Designing a minibinder for a Poaceae formamidopyrimidine-DNA glycosylase catalytic domain-containing protein

Target sequence: AHSHRGSPCCPCPCLPDTDAGQDSGERERAEMPELPEVEAARRALEAHCVGRRITRCAVADDPKVVVAAAGRVTFERAMVGRTIVAARRRGKNLWLRLDAPPFPSFQFGMAGAIYIKGVAVTKYKRSAVNSEDEWPSKYSKFFVELDDGLEFSFTDKRRFARVRLFDDVSAFIAFSSLV

Starting binder sequence: GPTVEELREAVEILITKKFKSFEEYEAKEHELYQIAHILLEDNKGDPEITKLAEDLMYAYLDFNDYVMQNNLQ

A model of the two together, with the target as the first chain:
């Protein structure tokens, strides 16, 4: 360790102009979520939704994807009124820590995606699905509105994702201590 | 192309293997999803293959829920 406080070079090559909105076959070829895409979803939720209170929630009547053992109304009621305090990820599993359990989790599977309406990240979503400009998408499995009016949705057009609630804070610890 | 038997083997590996790191687990999970994607695309018109692949993937999803809820890994 030579220098404790060197001025790092400004890394101008990391993302030159890739946000120019070029819709390309790369987006279609990446139908399956990759780890960078799940992390991008986590960062978007962290940037735009953490600190906000959920005012409305809707989950799809799709028991292959949405695990609602006590029914969809119970699932939705557990979300309303809760404040999102963190967005976490481990592998292709993303979950939102709320101010109290239960916590919603999203296993992205083959085609899971997070869409946030009206946000810069949403511009990427609009570019990719311009012909499907229905909001929320017919593929929405989990939808919320926040106290500032922002809305987001988890979608899954292949139905291999999983959306569920979990109560056990120990599961977070056990999962993150994988050796 | 991949077969139902290859998908089954990939699921069995993920469920039974003791992985040395989460990164190794993630890499194998990614391979599972690749196999499933190609198998389903190649066999869109075959409801028997589609159901078998779905059943295998749902078995894996149940296992992943178990991992999330336990400290066995």
């Amino acid at each position: 360790a030579h220098s404790h406080r060197g001025s790092p070079c400004c890394p101008c090559p990391c993302l030159p102009d890739t946000d120019a909105g070029q819709d390309s076959g790369e987006r279609e070829r990446a139908e399956m979520p990759e780890l960078p895409e799940v992390e991008a979803a986590r960062r978007a939720l962290e940037a735009h939704c953490v600190g906000r209170r959920i005012t409305r929630c809707a989950v799809a009547d799709d028991p292959k994807v949405v695990v609602a053992a006590a029914g969809r109304v119970t699932f939705e009621r557990a979300m309303v009124g809760r404040t999102i305090v963190a967005a976490r990820r481990r592998g292709k599993n993303l979950w939102l820590r709320l101010d109290a359990p239960p916590f919603p989790s999203f296993q992205f599977g083959m085609a899971g995606a997070i869409y946030i309406k009206g946000v810069a990240v949403t511009k990427y979503k609009r570019s990719a699905v311009n012909s499907e400009d229905e909001w929320p998408s017919k593929y929405s499995k989990f939808f919320v509105e926040l106290d500032d009016g922002l809305e987001f949705s988890f979608t899954d057009k292949r139905r291999f994702a999983r959306v569920r609630l979990f109560d056990d804070v120990s599961a977070f610890i056990a999962f993150s201590s994988l050796v | 192309g991949p077969t139902v038997e290859e998908l089954r083997e990939a699921v069995e590996i993920l469920i039974t293997k003791k992985f040395k790191s989460f990164e190794e687990y993630e890499a194998k999970e990614h391979e599972l999803y690749q196999i499933a994607h190609i198998l389903l695309e190649d066999n869109k018109g075959d409801p028997e293959i589609t159901k078998l692949a779905e059943d295998l993937m749902y078995a894996y999803l149940d296992f992943n829920d178990y991992v999330m809820q336990n400290n066995l890994q």

All structures and outcomes here are predictions, with no measurements of affinity behind them.

1. Q: In the binder's third helix, Tyr58 touches target Lys64 and hydrogen-bonds to the Arg159 backbone, while Asp65 pairs with target Arg162 and Arg164. What follows from aspartate in place of Tyr58 and phenylalanine in place of Asp65? A: The variant outperforms the starting design in silico and becomes the parent sequence. Asp58 forms salt bridges with target Lys64 and Arg162, and Phe65 lies against Arg164, although binder Asp62 loses its bridge to Arg162. Acid and ring may both suit this basic patch, but their contributions are not separated.

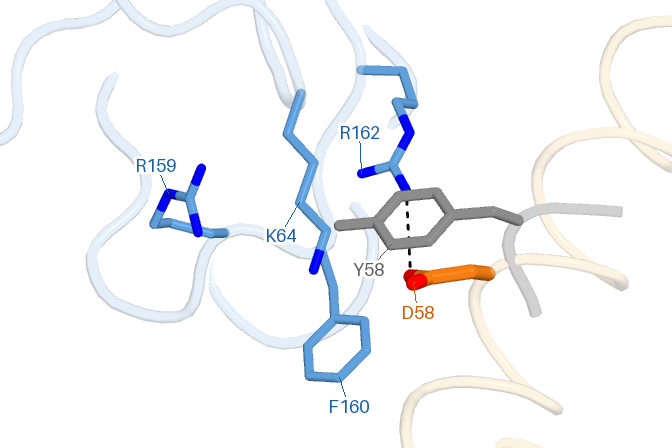
Aspartate in place of Tyr58 near target Lys64, Arg159, Phe160 and Arg162, with the old side chain gray, the new one orange and target residues blue. Only one of the repeated predictions is pictured each time, with dashes for its possible hydrogen bonds; only those that persist from model to model count as bonds in the text.

2. Q: In the binder's second helix, Leu40 rests on target Met110 and Phe160, and Glu41 grazes Arg158. What about glutamine in place of Leu40 and phenylalanine in place of Glu41? A: This pair underperforms the parent sequence badly in silico. No reliable binding arrangement emerges. Losing a nonpolar contact, an acid near arginine, or both could be responsible.

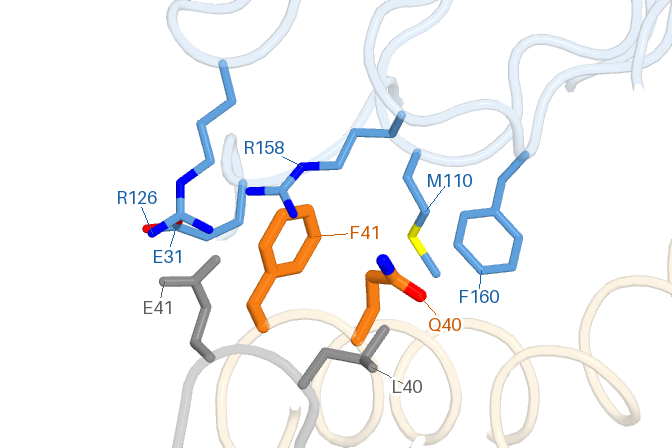
Glutamine in place of Leu40 and phenylalanine in place of Glu41, near target Met110, Arg158 and Phe160.

3. Q: Binder Phe65 lies against target Arg164. How does leucine in place of Phe65 fare? A: It underperforms by a wide margin in silico, and its placement is uncertain. Hydrophobicity alone seems insufficient, perhaps because a flat ring fits against arginine better than a branched chain does.

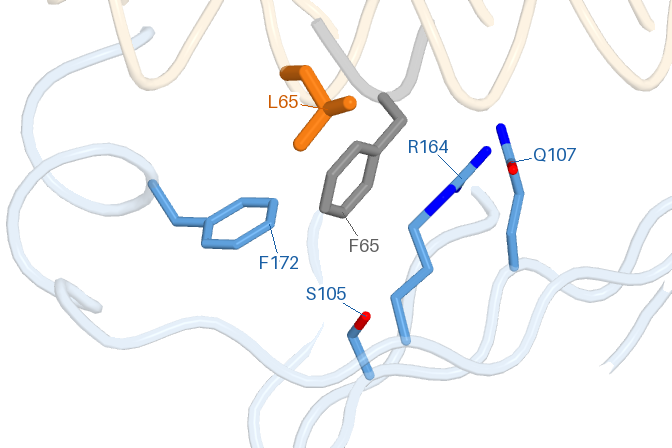
Leucine in place of Phe65, near target Gln107, Arg164 and Phe172.

4. Q: Glu54, in the binder's third helix, leans on target Phe160. What does serine in place of Glu54 do? A: In silico, the variant falls far below the parent sequence, with no dependable pose. Serine may lack both the length to reach Phe160 and the charge to complement nearby target Lys64.

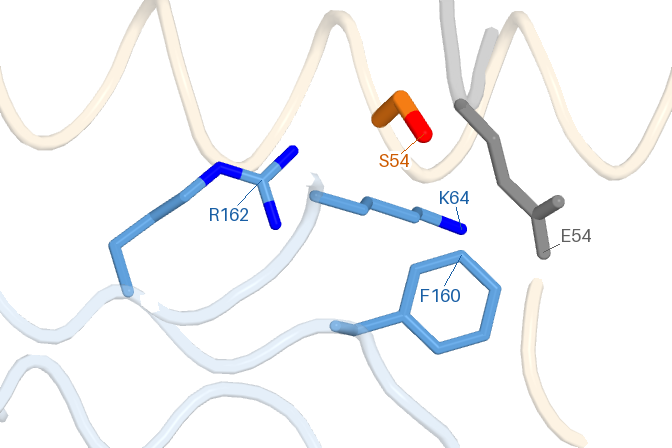
Serine in place of Glu54, near target Lys64, Phe160 and Arg162.

5. Q: Binder Leu40 touches target Met110 and Phe160, while Asn71, late in the third helix, touches target Ala174 and Phe175. What happens with aspartate in place of Leu40 and lysine in place of Asn71? A: The variant underperforms heavily in silico. Asp40 keeps Met110 and pairs with target Arg158, but Lys71 finds no lasting partner. The binder moves, and its Phe22 leaves target Gly91 and Phe175. The new salt bridge apparently cannot offset the lost packing.

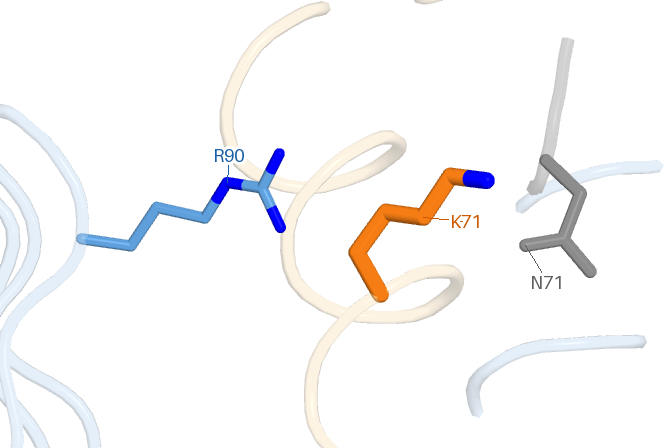
Lysine in place of Asn71, near target Arg90.

6. Q: Binder Glu54 contacts target Phe160, whereas Gln69, in the same helix, has no consistent partner. What comes of lysine in place of each? A: The result is far poorer in silico, and the complex cannot be modelled with confidence. Positive charge near target Lys64 is a plausible cause, though the substitution at 69 may contribute.

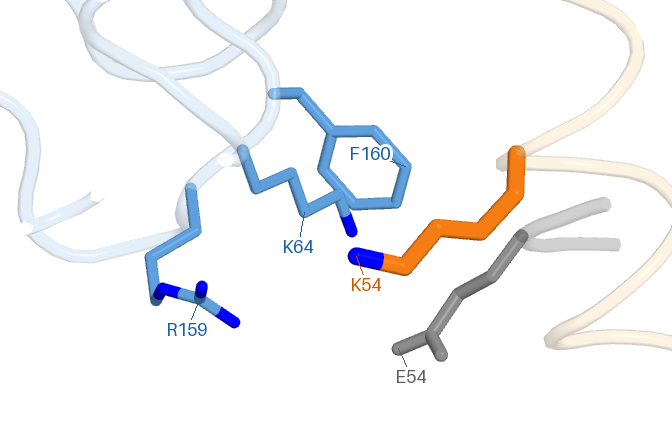
Lysine in place of Glu54, near target Lys64, Arg159 and Phe160.

7. Q: Binder loop residue Phe19 brushes target Val179, and Leu40 sits on target Met110 and Phe160. How do aspartate in place of Phe19 and glutamate in place of Leu40 compare? A: Together they underperform the parent sequence in silico. Asp19 makes no stable contact, while Glu40 keeps Phe160 and bridges to target Arg158. The pose changes, pulling binder Glu26 off target Gly91 and binder Phe22 off target Phe175. Again, added ion pairing may not repay contacts lost elsewhere.

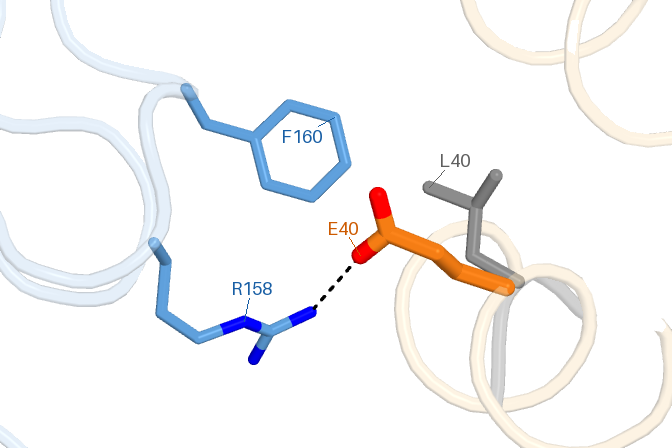
Glutamate in place of Leu40, near target Arg158 and Phe160.

8. Q: Tyr33, in the binder's second helix, nestles among target Met32, Lys92, Gly109 and Met110, while third-helix Met68 meets target Phe172. What about glutamate in place of Tyr33 and glutamine in place of Met68? A: This variant underperforms severely in silico and yields no trustworthy pose. Both substitutions make a packing side chain more polar, so either could explain the decline.

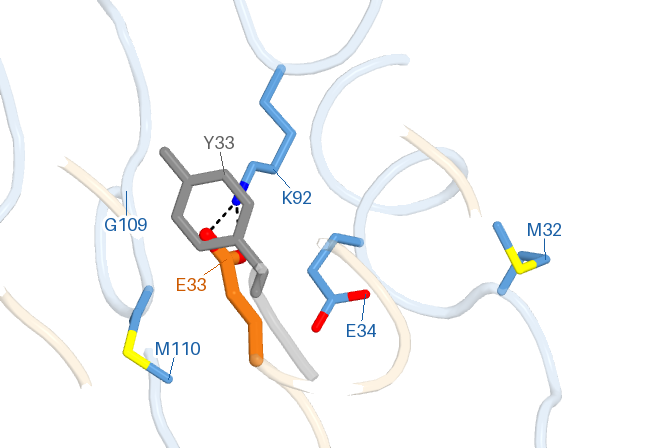
Glutamate in place of Tyr33, near target Met32, Lys92, Gly109 and Met110.

9. Q: Second-helix binder Glu26 touches target Leu35, pairs with Arg89 and hydrogen-bonds to the Gly91 backbone, while binder Phe65 meets target Arg164. What results from asparagine in place of Glu26 and tyrosine in place of Phe65? A: A steep drop follows in silico, with the binder's position unresolved. Asparagine is shorter and cannot form the salt bridge, and tyrosine's hydroxyl might fit poorly, but neither is tested alone.

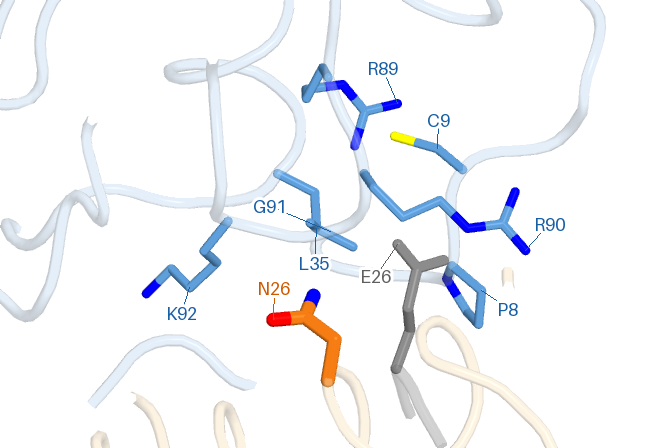
Asparagine in place of Glu26, near target Leu35, Arg89 and Gly91.

10. Q: Binder Phe65 and Met68 contact target Arg164 and Phe172, respectively. How does the design respond to aspartate in place of Phe65 and phenylalanine in place of Met68? A: It greatly underperforms in silico, without a credible docking arrangement. Aspartate at 65 forms salt bridges in the starting design, so it is not inherently incompatible. Here the ring may be missed at 65, or be too bulky at 68.

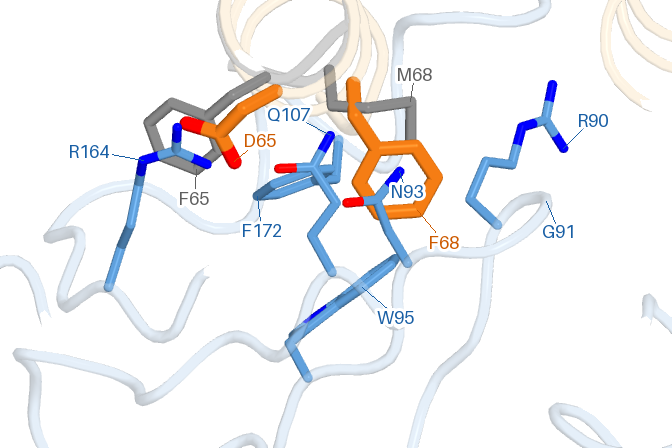
Aspartate in place of Phe65 and phenylalanine in place of Met68, near target Trp95, Arg164 and Phe172.

11. Q: His30, in the binder's second helix, hydrogen-bonds to target Glu34. What is the effect of phenylalanine in place of His30? A: The variant underperforms sharply in silico, and no convincing pose appears. Phenylalanine keeps a ring but cannot make that hydrogen bond, suggesting that polarity matters here.

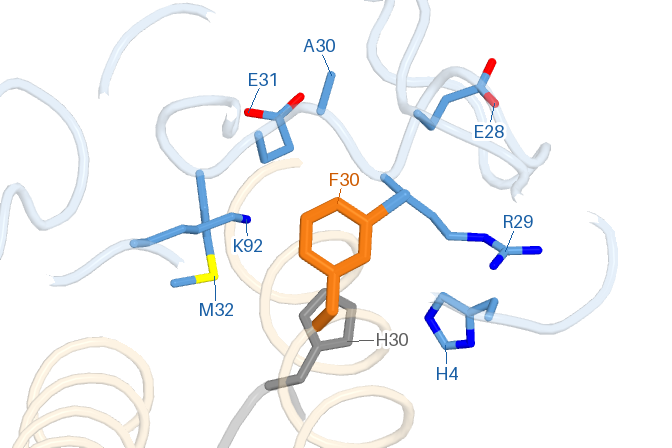
Phenylalanine in place of His30, near target Glu31, Met32 and Lys92.

12. Q: Binder Phe65 rests on target Arg164, while the binder's terminal Gln73 has no regular contact. What about serine in place of Phe65 and arginine in place of Gln73? A: In silico, the pair underperforms by a long way, leaving the binding mode uncertain. Losing the ring is a likely factor, as with leucine, though the added positive charge could also hurt.

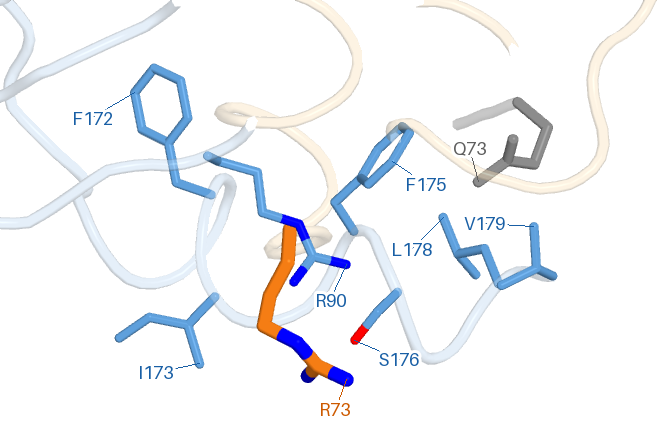
Arginine in place of Gln73, near target Arg90, Phe175 and Leu178.

13. Q: Leu72, in the binder's tail, only skims target Phe175. What does phenylalanine in place of Leu72 bring? A: It outperforms the parent sequence in silico and is carried forward. The binder repositions, with Phe72 against target Asn93, Trp95 and Phe166 and the binder's Gln73 backbone hydrogen-bonding to target Arg88 and Arg97. Binder Glu26 loses target Gly91, but the ring's fit on this partly aromatic strand surface probably outweighs that.

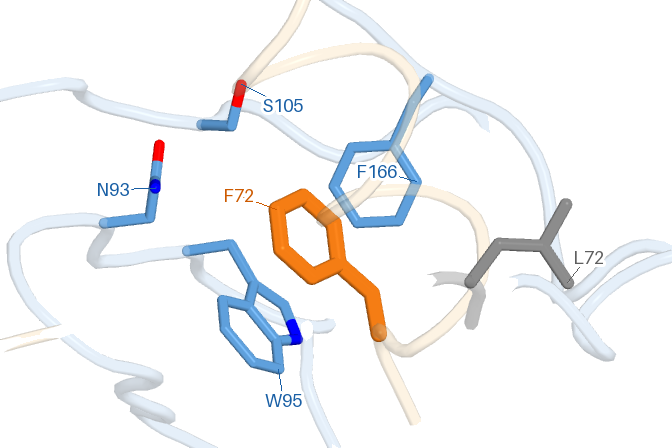
Phenylalanine in place of Leu72, near target Asn93, Trp95, Ser105 and Phe166.

14. Q: Second-helix binder Ala36 lightly touches target Met110, and binder Asn71 now contacts target Ile173. What follows from valine in place of Ala36 and tyrosine in place of Asn71? A: The variant outperforms in silico, and both substitutions join the parent sequence. Val36 still only grazes Met110, whereas Tyr71 lies against target Arg90. That ring-to-arginine contact may explain the gain, although valine's share is unknown.

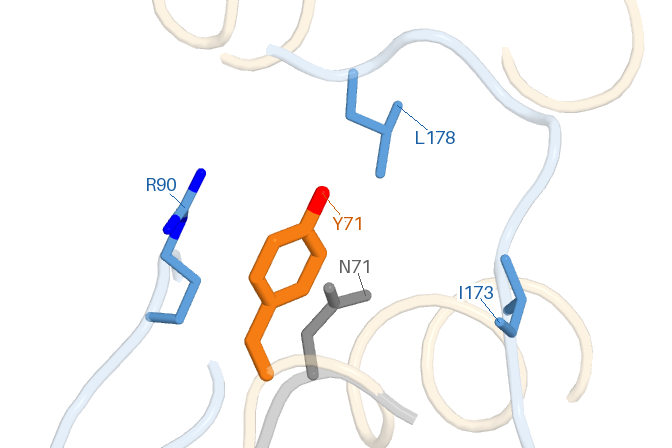
Tyrosine in place of Asn71, near target Arg90, Ile173 and Leu178.

15. Q: Second-helix binder His37 touches target Met110 and Arg126, and third-helix Asn70 touches target Ile173. How do tyrosine in place of His37 and isoleucine in place of Asn70 fare? A: The pair outperforms in silico, giving a new parent sequence. In an adjusted pose, Tyr37 keeps those partners and adds target Arg158, while Ile70 settles against target Ala174, Phe175 and Leu178. A larger ring among arginines and a nonpolar chain on a hydrophobic helix face could both help.

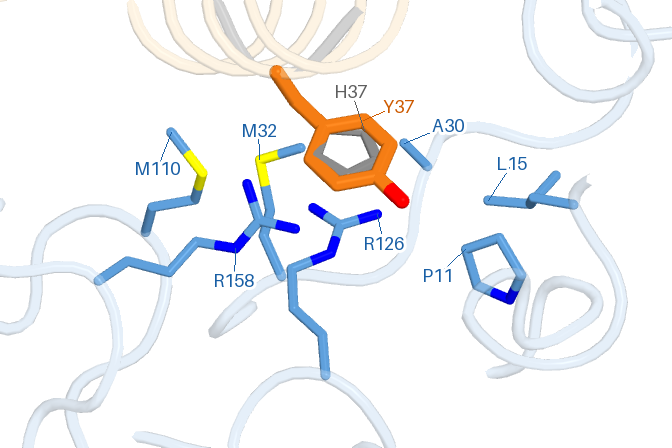
Tyrosine in place of His37, near target Met110, Arg126 and Arg158.

16. Q: In the binder's third helix, Asp58 pairs with target Arg162 and Asp62 with target Arg164. What happens with lysine in place of Asp58 and glutamate in place of Asp62? A: This variant underperforms in silico and is set aside. Glu62 preserves its salt bridge, but Lys58 scarcely reaches Arg162, and binder Leu61 slips off target Phe160 as the pose moves. Charge reversal beside arginine is the likelier cause, though it is not isolated.

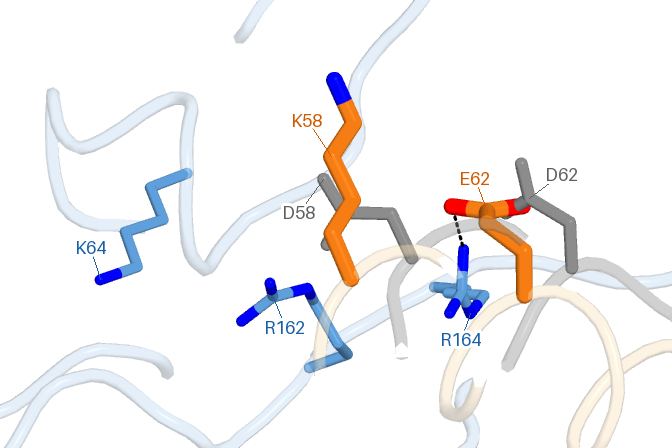
Lysine in place of Asp58 and glutamate in place of Asp62, near target Lys64, Arg162 and Arg164.

The best design is variant 15, which far outperforms the starting binder in silico and has a confidently modelled interface. It carries Val36, Tyr37, Asp58, Phe65, Ile70, Tyr71 and Phe72.

Final binder sequence: GPTVEELREAVEILITKKFKSFEEYEAKEHELYQIVYILLEDNKGDPEITKLAEDLMDAYLDFNFYVMQIYFQ

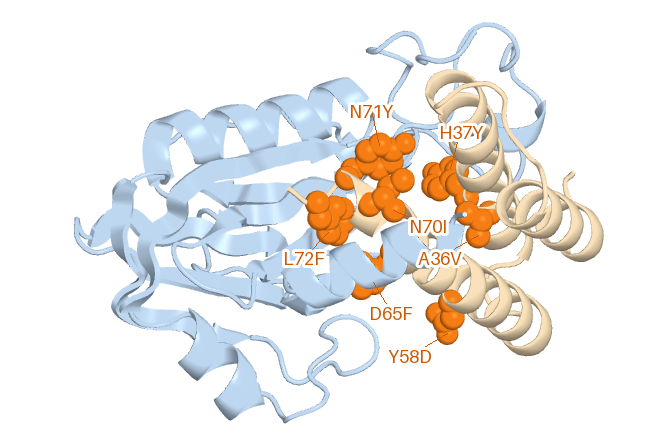
The final complex, with the target pale blue, the binder pale orange and side chains that differ from the start as orange spheres.

Against this target, the predictions favor acids and rings facing its basic residues. Binder Glu41, Glu54, Asp58 and Asp62 pair with target Arg158, Lys64, Arg162 and Arg164, respectively, while binder Tyr37, Phe65 and Tyr71 lie against arginines. They also favor broad packing: binder Tyr33 on target Lys92, Gly109 and Met110; binder Leu40, Met57 and Leu61 around target Phe160; binder Ile70 on the target helix bearing Phe175; and binder Phe72 on target Trp95 and Phe166.

The clearest things to avoid, each tested alone, are leucine at binder position 65, serine at 54 and phenylalanine at 30. Paired substitutions argue more tentatively against lysine at 54 or 58, polar replacements for Leu40 and loss of the ring at 33.